Side-chain replacements in a minibinder against ribonuclease P protein component

The target was the ribonuclease P protein component from an unclassified member of the Parcubacteria group.

Target sequence: MLPTRSRLTGRTASFVAKRGRSIGGAILRIKWAPARGPLSRATVVAGLTVSKSAVVRNRLKRQCREALRPLLARISPPINLMVFITKAAIGKSFFELKSELEQLLKKARLI

Starting binder sequence: EEEEDEDEDEIYERLAEEGEENESVNASGNEANNRKWRLYKRLQRRYNSLKASGASAETIERVFRLMDRLYDAWEADFEREEKKKQ

Predicted structure:
């Protein structure tokens, strides 16, 4: 085993963003690729296409990370996962975000 | 730290859009990528089956190493293609 591949470098995230498997929903899109180690890792993305307000983007990212936390434990085998928030996520409840995230992961057969 | 995250998010959004566009424009180029994903799915199923059956750690690790080598090949190709865009 390598000493480590960078545990989550910009190169790895860039690879997943561009070449990963992709499934989109109404308010989120997931992209993923195999993980390098025994644990799944995730990154939540909300750029200017979602909102020009950093406060709004950071709140959405925090909500999505919290929704994702219990779902990550159910993913097998380990993956590097990216969750792309869309503008349609603005105004959605925590439950709506978690529900779609779970549905996308099931559609991808990761849980 | 949060400023870096926002800069990276713009990069990741752009790359994700490019990835979706490439599927519609370069269908032939996507065939090699699709073959790698089919192999990965096969290995993923075996990995999950071995874990569910309680197979030895050595056996499970062997399948995981094959998945890791596939990922290395993809990442190496991606890095090479990104350098050509300079």

Every structure and effect described here was computed, and none rests on a binding measurement.

1. The first mutant had glutamate in place of the binder's Asn30, a helix 2 residue with no stable target contact. The replacement was expected to make little difference, and the starting binder remained the working design. Glu30 likewise found no partner, which probably explained the indifference.

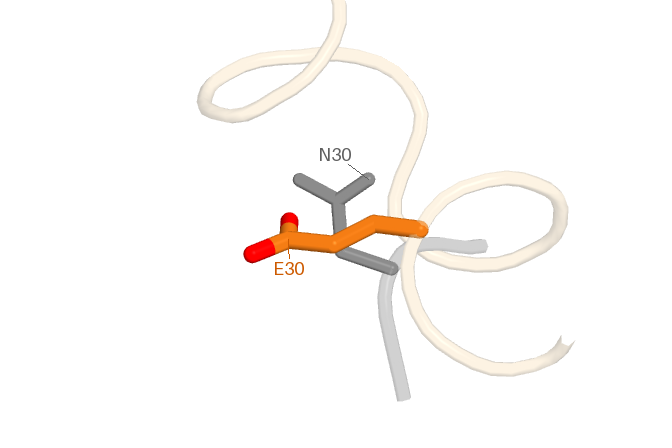
Glutamate in place of Asn30, with the old side chain gray, the new one orange and no target residue (blue in the close-ups) near enough to draw. The close-ups each come from a single predicted structure, whose polar contacts are dashed; the description keeps to bonds found in a majority of the models.

2. Phenylalanine stood in place of Tyr40 in helix 2, and asparagine in place of Phe78 in helix 3. Tyr40 had rested on the target's Pro34, and Phe78 on its Ser14, Phe15, Lys18 and Arg19. The pair was expected to hurt and was dropped. No binding pose could be predicted reliably. A small amide may have covered the surface at target Phe15 poorly, but the replacements were not separated.

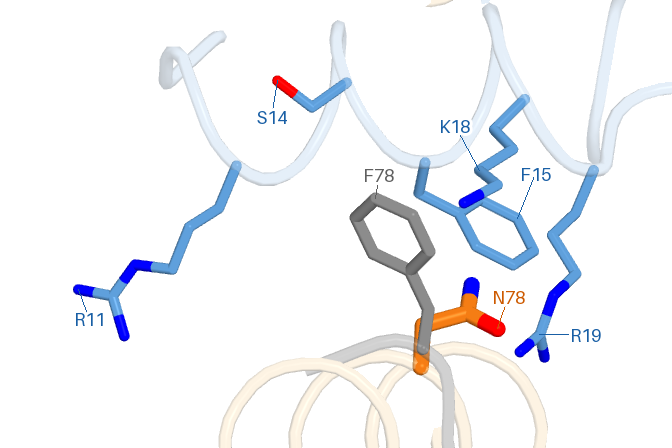
Asparagine in place of Phe78, laid onto the earlier design's pose, with target Arg11, Ser14, Phe15, Lys18 and Arg19.

3. This mutant carried isoleucine in place of Glu10 and alanine in place of Glu82. Glu10, in helix 1, had lain against the target's Gly47 and Leu48 and hydrogen-bonded to the Leu48 backbone; Glu82, in helix 3, had formed a salt bridge with target Lys18. Together they were expected to hurt, so neither was kept. The modelled pose was unreliable, leaving the cause uncertain, although neither new side chain could supply its predecessor's polar interaction.

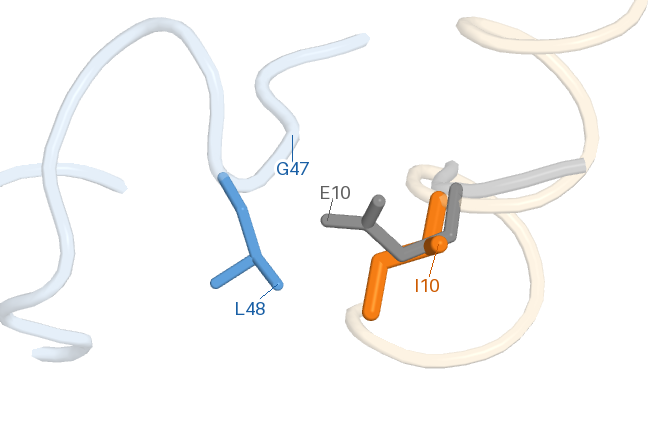
Isoleucine in place of Glu10, with target Gly47 and Leu48.

4. Helix 2 received arginine in place of Gln44 and serine in place of Asn48, while helix 3 received isoleucine in place of Met67 and tyrosine in place of Phe78. Gln44 and Met67 had touched the target's Pro77, Asn48 had hydrogen-bonded to its Ser76, and Phe78 had covered its Ser14, Phe15, Lys18 and Arg19. The combination was expected to help greatly and became the working design. Arg44 lay on target Pro77 and Pro78 and hydrogen-bonded to the backbone of Ala35, Arg36 and Gly37. Tyr78 retained most of the old ring's contacts, Ile67 only grazed target Ala35, and Ser48 had no lasting partner. Arginine's reach and hydrogen-bond donors plausibly suited the exposed loop backbone, though no single replacement could be credited.

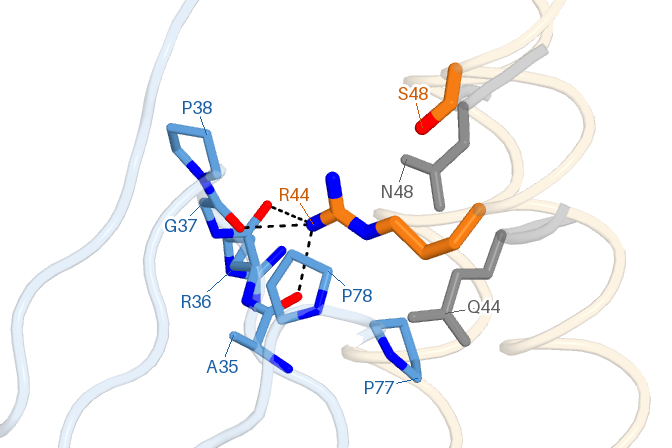
Arginine in place of Gln44 and serine in place of Asn48, the old binder laid onto the new pose, with target Ala35 to Pro38, Pro77 and Pro78.

5. In helix 3, leucine was put in place of Asp68 and alanine in place of Tyr71. Asp68 had formed a salt bridge with the target's Arg36, and Tyr71 had lain along its Pro34, Ala35 and Arg36. This mutant was expected to help, and it took over as the working design. Leu68 packed against target Arg36 and Gly37, while Ala71 still reached Pro34 and Arg36. Shedding a bulky ring and adding a nonpolar neighbour may have seated the helix better on this loop.

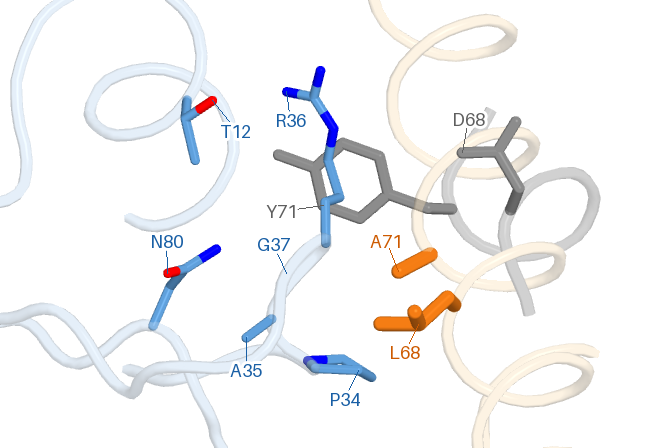
Alanine in place of Tyr71 and leucine in place of Asp68, with target Thr12, Pro34 to Gly37 and Asn80.

6. The only replacement here was methionine in place of Trp74, a helix 3 residue that had touched the target's Phe15 and Pro34. It was expected to help and was carried into the working design. Met74 had the same partners, so the contacts alone did not explain the gain. A slimmer, flexible nonpolar chain may have fitted between the two target rings more easily.

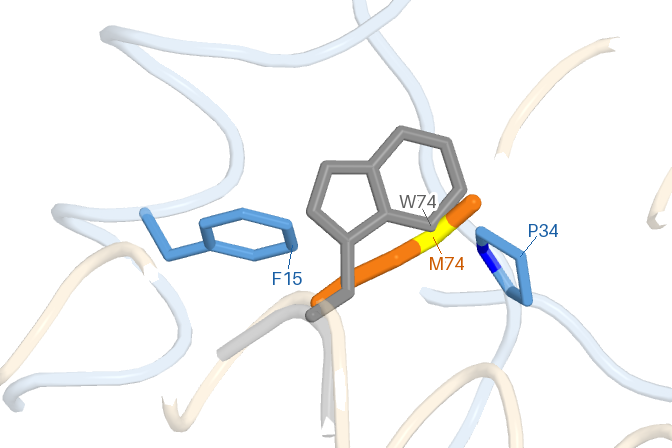
Methionine in place of Trp74, with target Phe15 and Pro34.

7. Helix 2 was given methionine in place of Trp37 and tryptophan in place of Tyr40. Trp37 had spanned the target's Arg21, Trp32, Ala33 and Pro34, and Tyr40 had sat on its Trp32 and Pro34. Because the pair was expected to hurt, it was set aside. Met37 no longer reached target Ala33, whereas Trp40 extended to Pro77 and Ile79. The binder's Arg44 lost its hydrogen bond to the target's Pro77 backbone, perhaps because the larger ring crowded it.

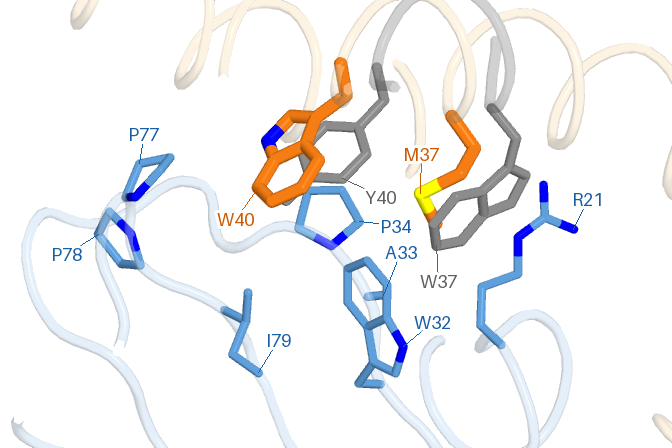
Methionine in place of Trp37 and tryptophan in place of Tyr40, with target Arg21, Trp32 to Pro34 and Pro77 to Ile79.

8. Tryptophan in place of Tyr40 was next combined with leucine in place of Lys41. Tyr40 had packed against the target's Trp32 and Pro34, while Lys41 had no persistent contact. This mutant too was expected to hurt and was not adopted. Trp40 added a contact with target Ile79, and Leu41 just brushed target Arg21. Tryptophan may have been too bulky at position 40, but the contacts showed no clear cause.

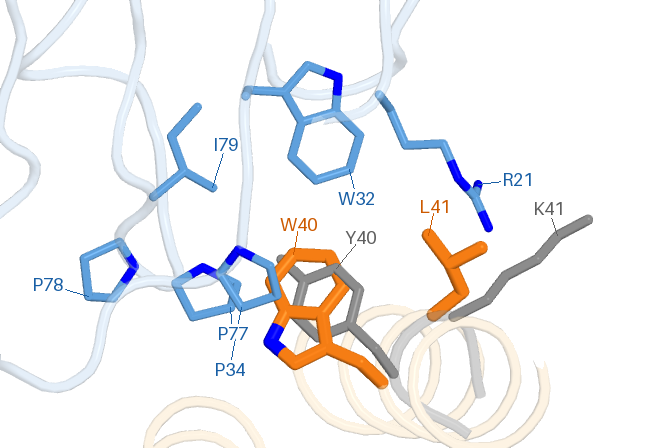
Tryptophan in place of Tyr40 and leucine in place of Lys41, with target Arg21, Trp32, Pro34 and Pro77 to Ile79.

9. Methionine in place of Trp37 was then tried alone, removing the ring that had covered the target's Arg21 and Trp32 to Pro34. Even by itself it was expected to hurt, and tryptophan stayed. Met37 again missed target Ala33, and the binder's Glu13 lost its hydrogen bond to target Thr49. Unlike position 74, this site appeared to need a broad, flat side chain.

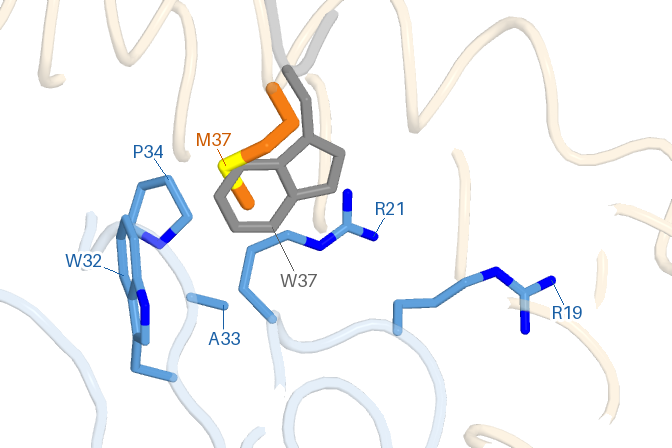
Methionine in place of Trp37, with target Arg19, Arg21 and Trp32 to Pro34.

10. This mutant had isoleucine in place of Asp9 and tyrosine in place of Met74. Asp9, in helix 1, had touched the target's Val45 and Ala46, hydrogen-bonded to the Ala46 backbone and formed a salt bridge with Lys61; Met74 had met target Phe15 and Pro34. The replacements were expected to hurt severely and were discarded. Ile9 kept only Val45, and the neighbouring Glu10 came away from target Leu48. Tyr74 kept methionine's partners. Loss of the polar anchor in helix 1 was a likely cause, though a ring at 74 may have contributed.

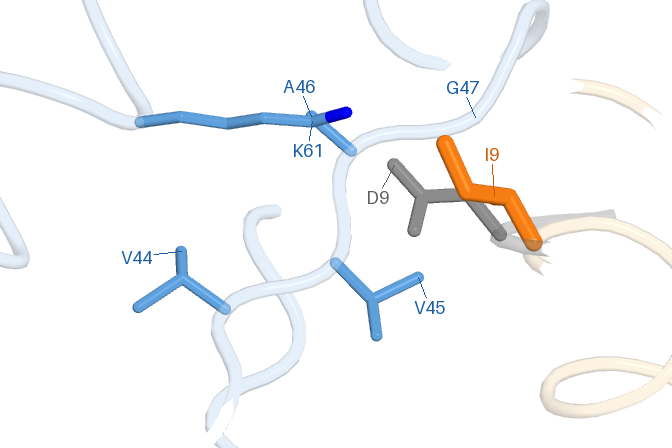
Isoleucine in place of Asp9, with target Val44 to Gly47 and Lys61.

11. The binder received asparagine in place of Glu2, alanine in place of Glu18, glutamine in place of Glu20 and isoleucine in place of Phe64. Glu2 had been free of the target. In helix 1, Glu18 had paired with target Lys18, and Glu20 with target Lys31 and Ser22; in helix 3, Phe64 had rested on target Pro77 and Pro78. The set was expected to hurt and was not retained. Gln20 only skimmed Ser22, and the other new residues made no stable contact. Either the missing salt bridges or the lost packing on proline could have been responsible.

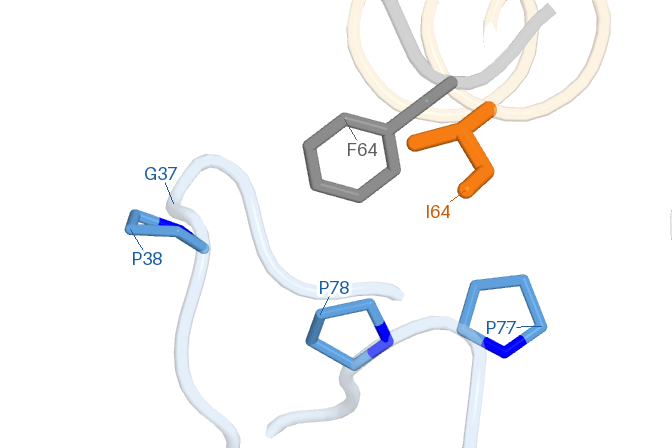
Isoleucine in place of Phe64, with target Gly37, Pro38, Pro77 and Pro78.

12. Near the binder's C-terminus, aspartate stood in place of Glu79 and leucine in place of Lys85. Glu79 had scarcely touched the target's Arg11, and Lys85 had lain near the like charges of its Lys18 and Arg19. The two were expected to hurt, leaving the working design unchanged. Asp79 remained marginal, and Leu85 had no steady partner. Relief of the repulsion may have been offset in helix 1, where Glu13 lost its bond to target Thr49 and Glu18 its salt bridge, for no evident reason.

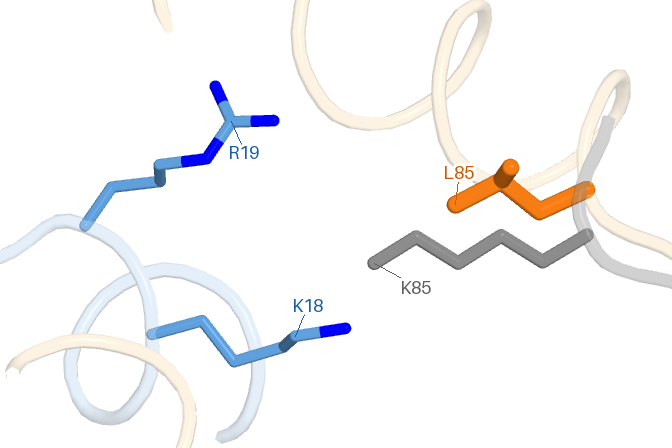
Leucine in place of Lys85, with target Lys18 and Arg19.

13. Leucine in place of Lys41, which had no lasting target contact, was now tested alone. It was expected neither to help nor to hurt and was not carried forward. Leu41 packed against the target's Trp32, apparently to little benefit. This result pointed to Trp40 as the likelier liability in mutant 8.

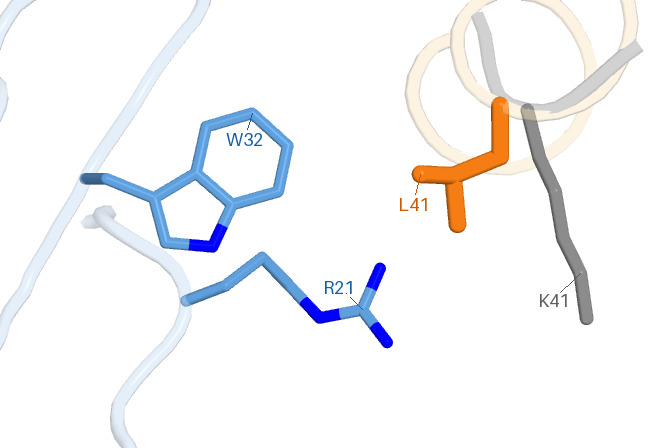
Leucine in place of Lys41, with target Arg21 and Trp32.

14. Tyrosine was put in place of Arg44, which in the working design had touched the target's Pro77 and Leu110 and hydrogen-bonded to the Pro77 backbone. The replacement was expected to hurt, so arginine remained. Tyr44 lay on target Pro77 and Pro78 without that bond, and the binder's Tyr40 lost contact with target Trp32. A flexible donor seemed to suit this loop better than a rigid ring.

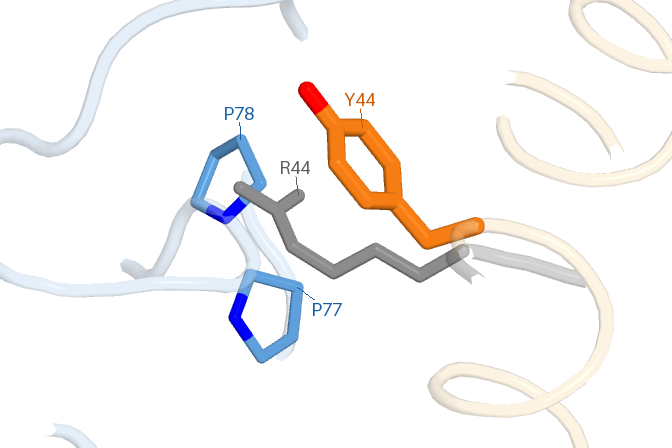
Tyrosine in place of Arg44, the old binder laid onto the new pose, with target Pro77 and Pro78.

15. Helix 3 carried phenylalanine in place of Met74 and glutamine in place of Tyr78. Met74 had bridged the target's Phe15 and Pro34, and Tyr78 had covered its Ser14, Phe15, Lys18 and Arg19. This mutant was expected to hurt a great deal and was rejected. Phe74 touched only Pro34 and Gln78 only Phe15, while the binder's Glu75 lost its hydrogen bond to target Thr12. The thinner coverage of the target helix was consistent with a need for a ring at 78, although the effects were not separated.

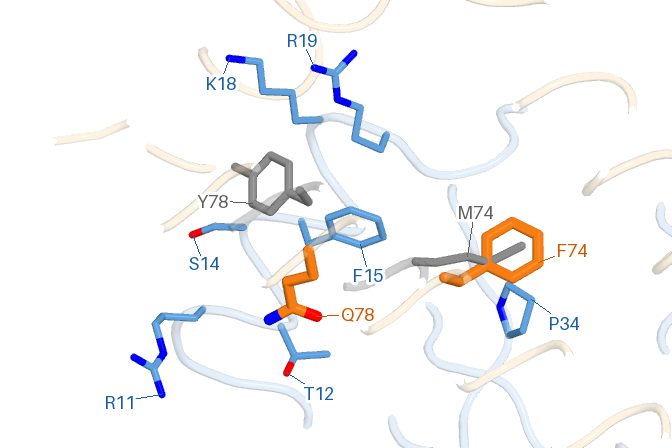
Glutamine in place of Tyr78 and phenylalanine in place of Met74, with target Arg11, Thr12, Ser14, Phe15, Lys18, Arg19 and Pro34.

16. Glutamine in place of Lys51 accompanied lysine in place of Glu82. Lys51, in helix 2, had grazed the target's Ser76, and Glu82 had formed a salt bridge with its Lys18. No appreciable effect was expected, and the working design stood. Gln51 remained at the margin, and Lys82 had no stable contact. The salt bridge thus looked dispensable, perhaps because the binder's Glu18 also paired with Lys18, which cast suspicion on the loss of Glu10 in mutant 3.

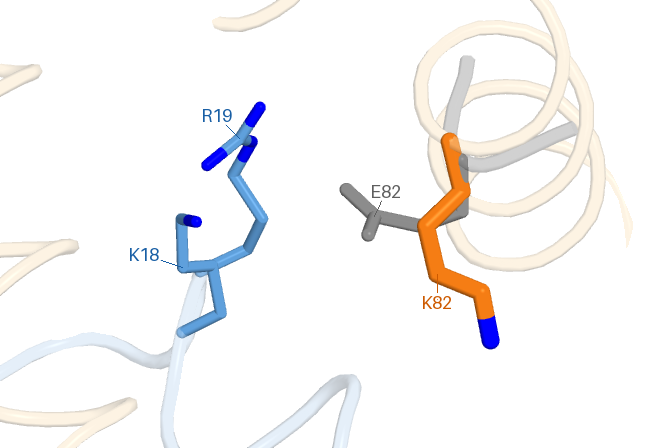
Lysine in place of Glu82, with target Lys18 and Arg19.

17. This mutant had glutamine in place of Glu3 and aspartate in place of Glu75. Glu3 had no steady partner, whereas Glu75, in helix 3, had hydrogen-bonded to the target's Thr12, touched its Phe15 and formed a salt bridge with its Arg36. The pair was expected to hurt and was left out. Gln3 stayed free. Asp75 paired with target Arg11 as well as Arg36 but reached neither Thr12 nor Phe15, suggesting that length mattered here in addition to charge.

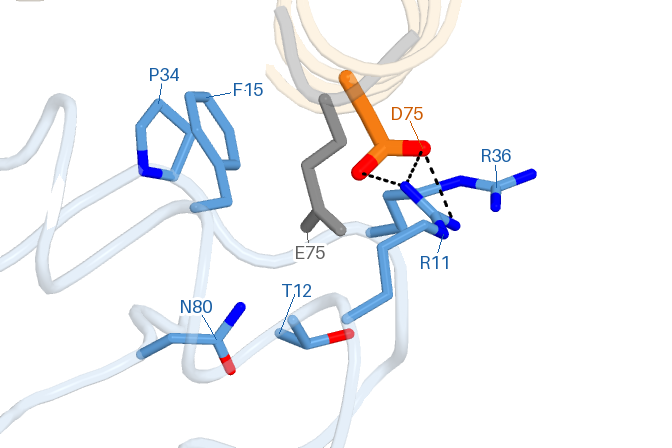
Aspartate in place of Glu75, with target Arg11, Thr12, Phe15, Pro34, Arg36 and Asn80.

18. The replacements were aspartate in place of Glu4, arginine in place of Glu20, glutamate in place of Met74 and aspartate in place of Glu81. Glu4 had made no stable contact. Glu20 had bonded to the target's Ser22 and Lys31, Met74 had touched its Phe15 and Pro34, and Glu81 had paired with its Arg19. Collectively they were expected to hurt substantially, and none was kept. Asp4 remained free and Asp81 preserved its salt bridge. Arg20, however, faced the like charge of target Arg29, and Glu74 lost Pro34. Repulsion at 20 and a charge at the nonpolar site 74 were both plausible causes.

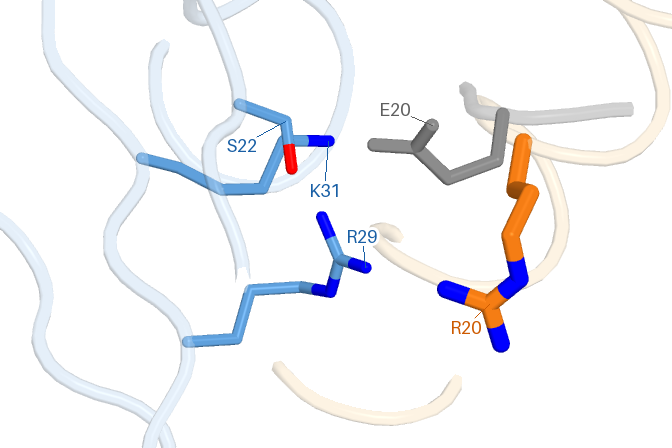
Arginine in place of Glu20, with target Ser22, Arg29 and Lys31.

19. Isoleucine was put in place of Gly19, a helix 1 residue in slight contact with the target's Lys18. It was expected to hurt, and glycine was retained. Ile19 found no partner, the pose shifted, and the binder's Asp9 came away from target Val45 and Ala46. The branched side chain may have disturbed the placement of helix 1.

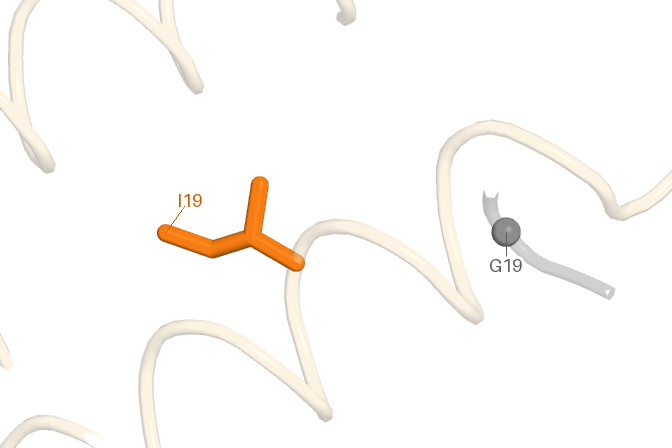
Isoleucine in place of Gly19, the old binder laid onto the new pose, with no target residue near enough to draw.

The best design overall was mutant 6, which combined Arg44, Ser48, Ile67, Leu68, Ala71, Met74 and Tyr78. Relative to the starting binder, these replacements together were expected to help greatly, and the interface was predicted with confidence.

Final binder sequence: EEEEDEDEDEIYERLAEEGEENESVNASGNEANNRKWRLYKRLRRRYSSLKASGASAETIERVFRLILRLADAMEADYEREEKKKQ

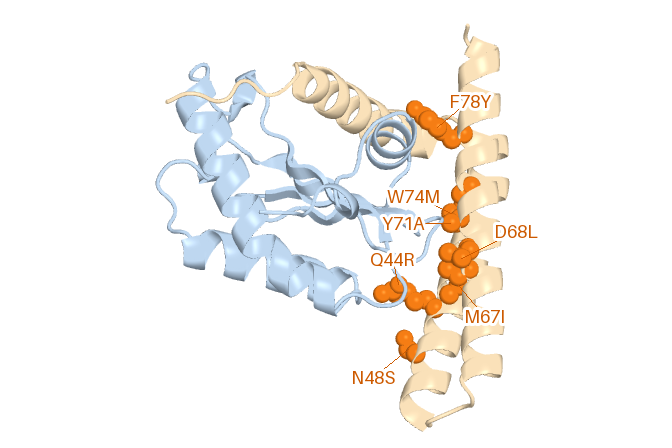
The whole final complex, with the target pale blue, the binder pale orange and the side chains that differ from the start as orange spheres.

Against this basic target, the predictions favored well-placed acidic residues around a nonpolar centre. In binder helix 1, that meant Asp9 facing target Ala46 and Lys61, Glu10 at the Leu48 backbone and Glu20 at Ser22 and Lys31. Helix 3 called for the length of Glu75 to reach target Thr12 and Arg36. These preferences came from combined replacements, as did those for leucine at 68 and alanine at 71 along the target's Arg36 loop, phenylalanine at 64 on its Pro77 and Pro78, and a ring at 78 on its Phe15.

Single replacements gave firmer predicted support to the broad Trp37 over target Trp32 to Pro34, the hydrogen-bonding Arg44 at the Pro77 loop, the flexible Met74 between Phe15 and Pro34, and glycine at 19. Binder positions 30, 41, 51 and 82 tolerated change without gain in at least one mutant. The predictions argued against tryptophan at 40, a ring or charge at 74, an amide at 78, a positive charge at 20 and nonpolar substitutes for the acids at 9 and 10.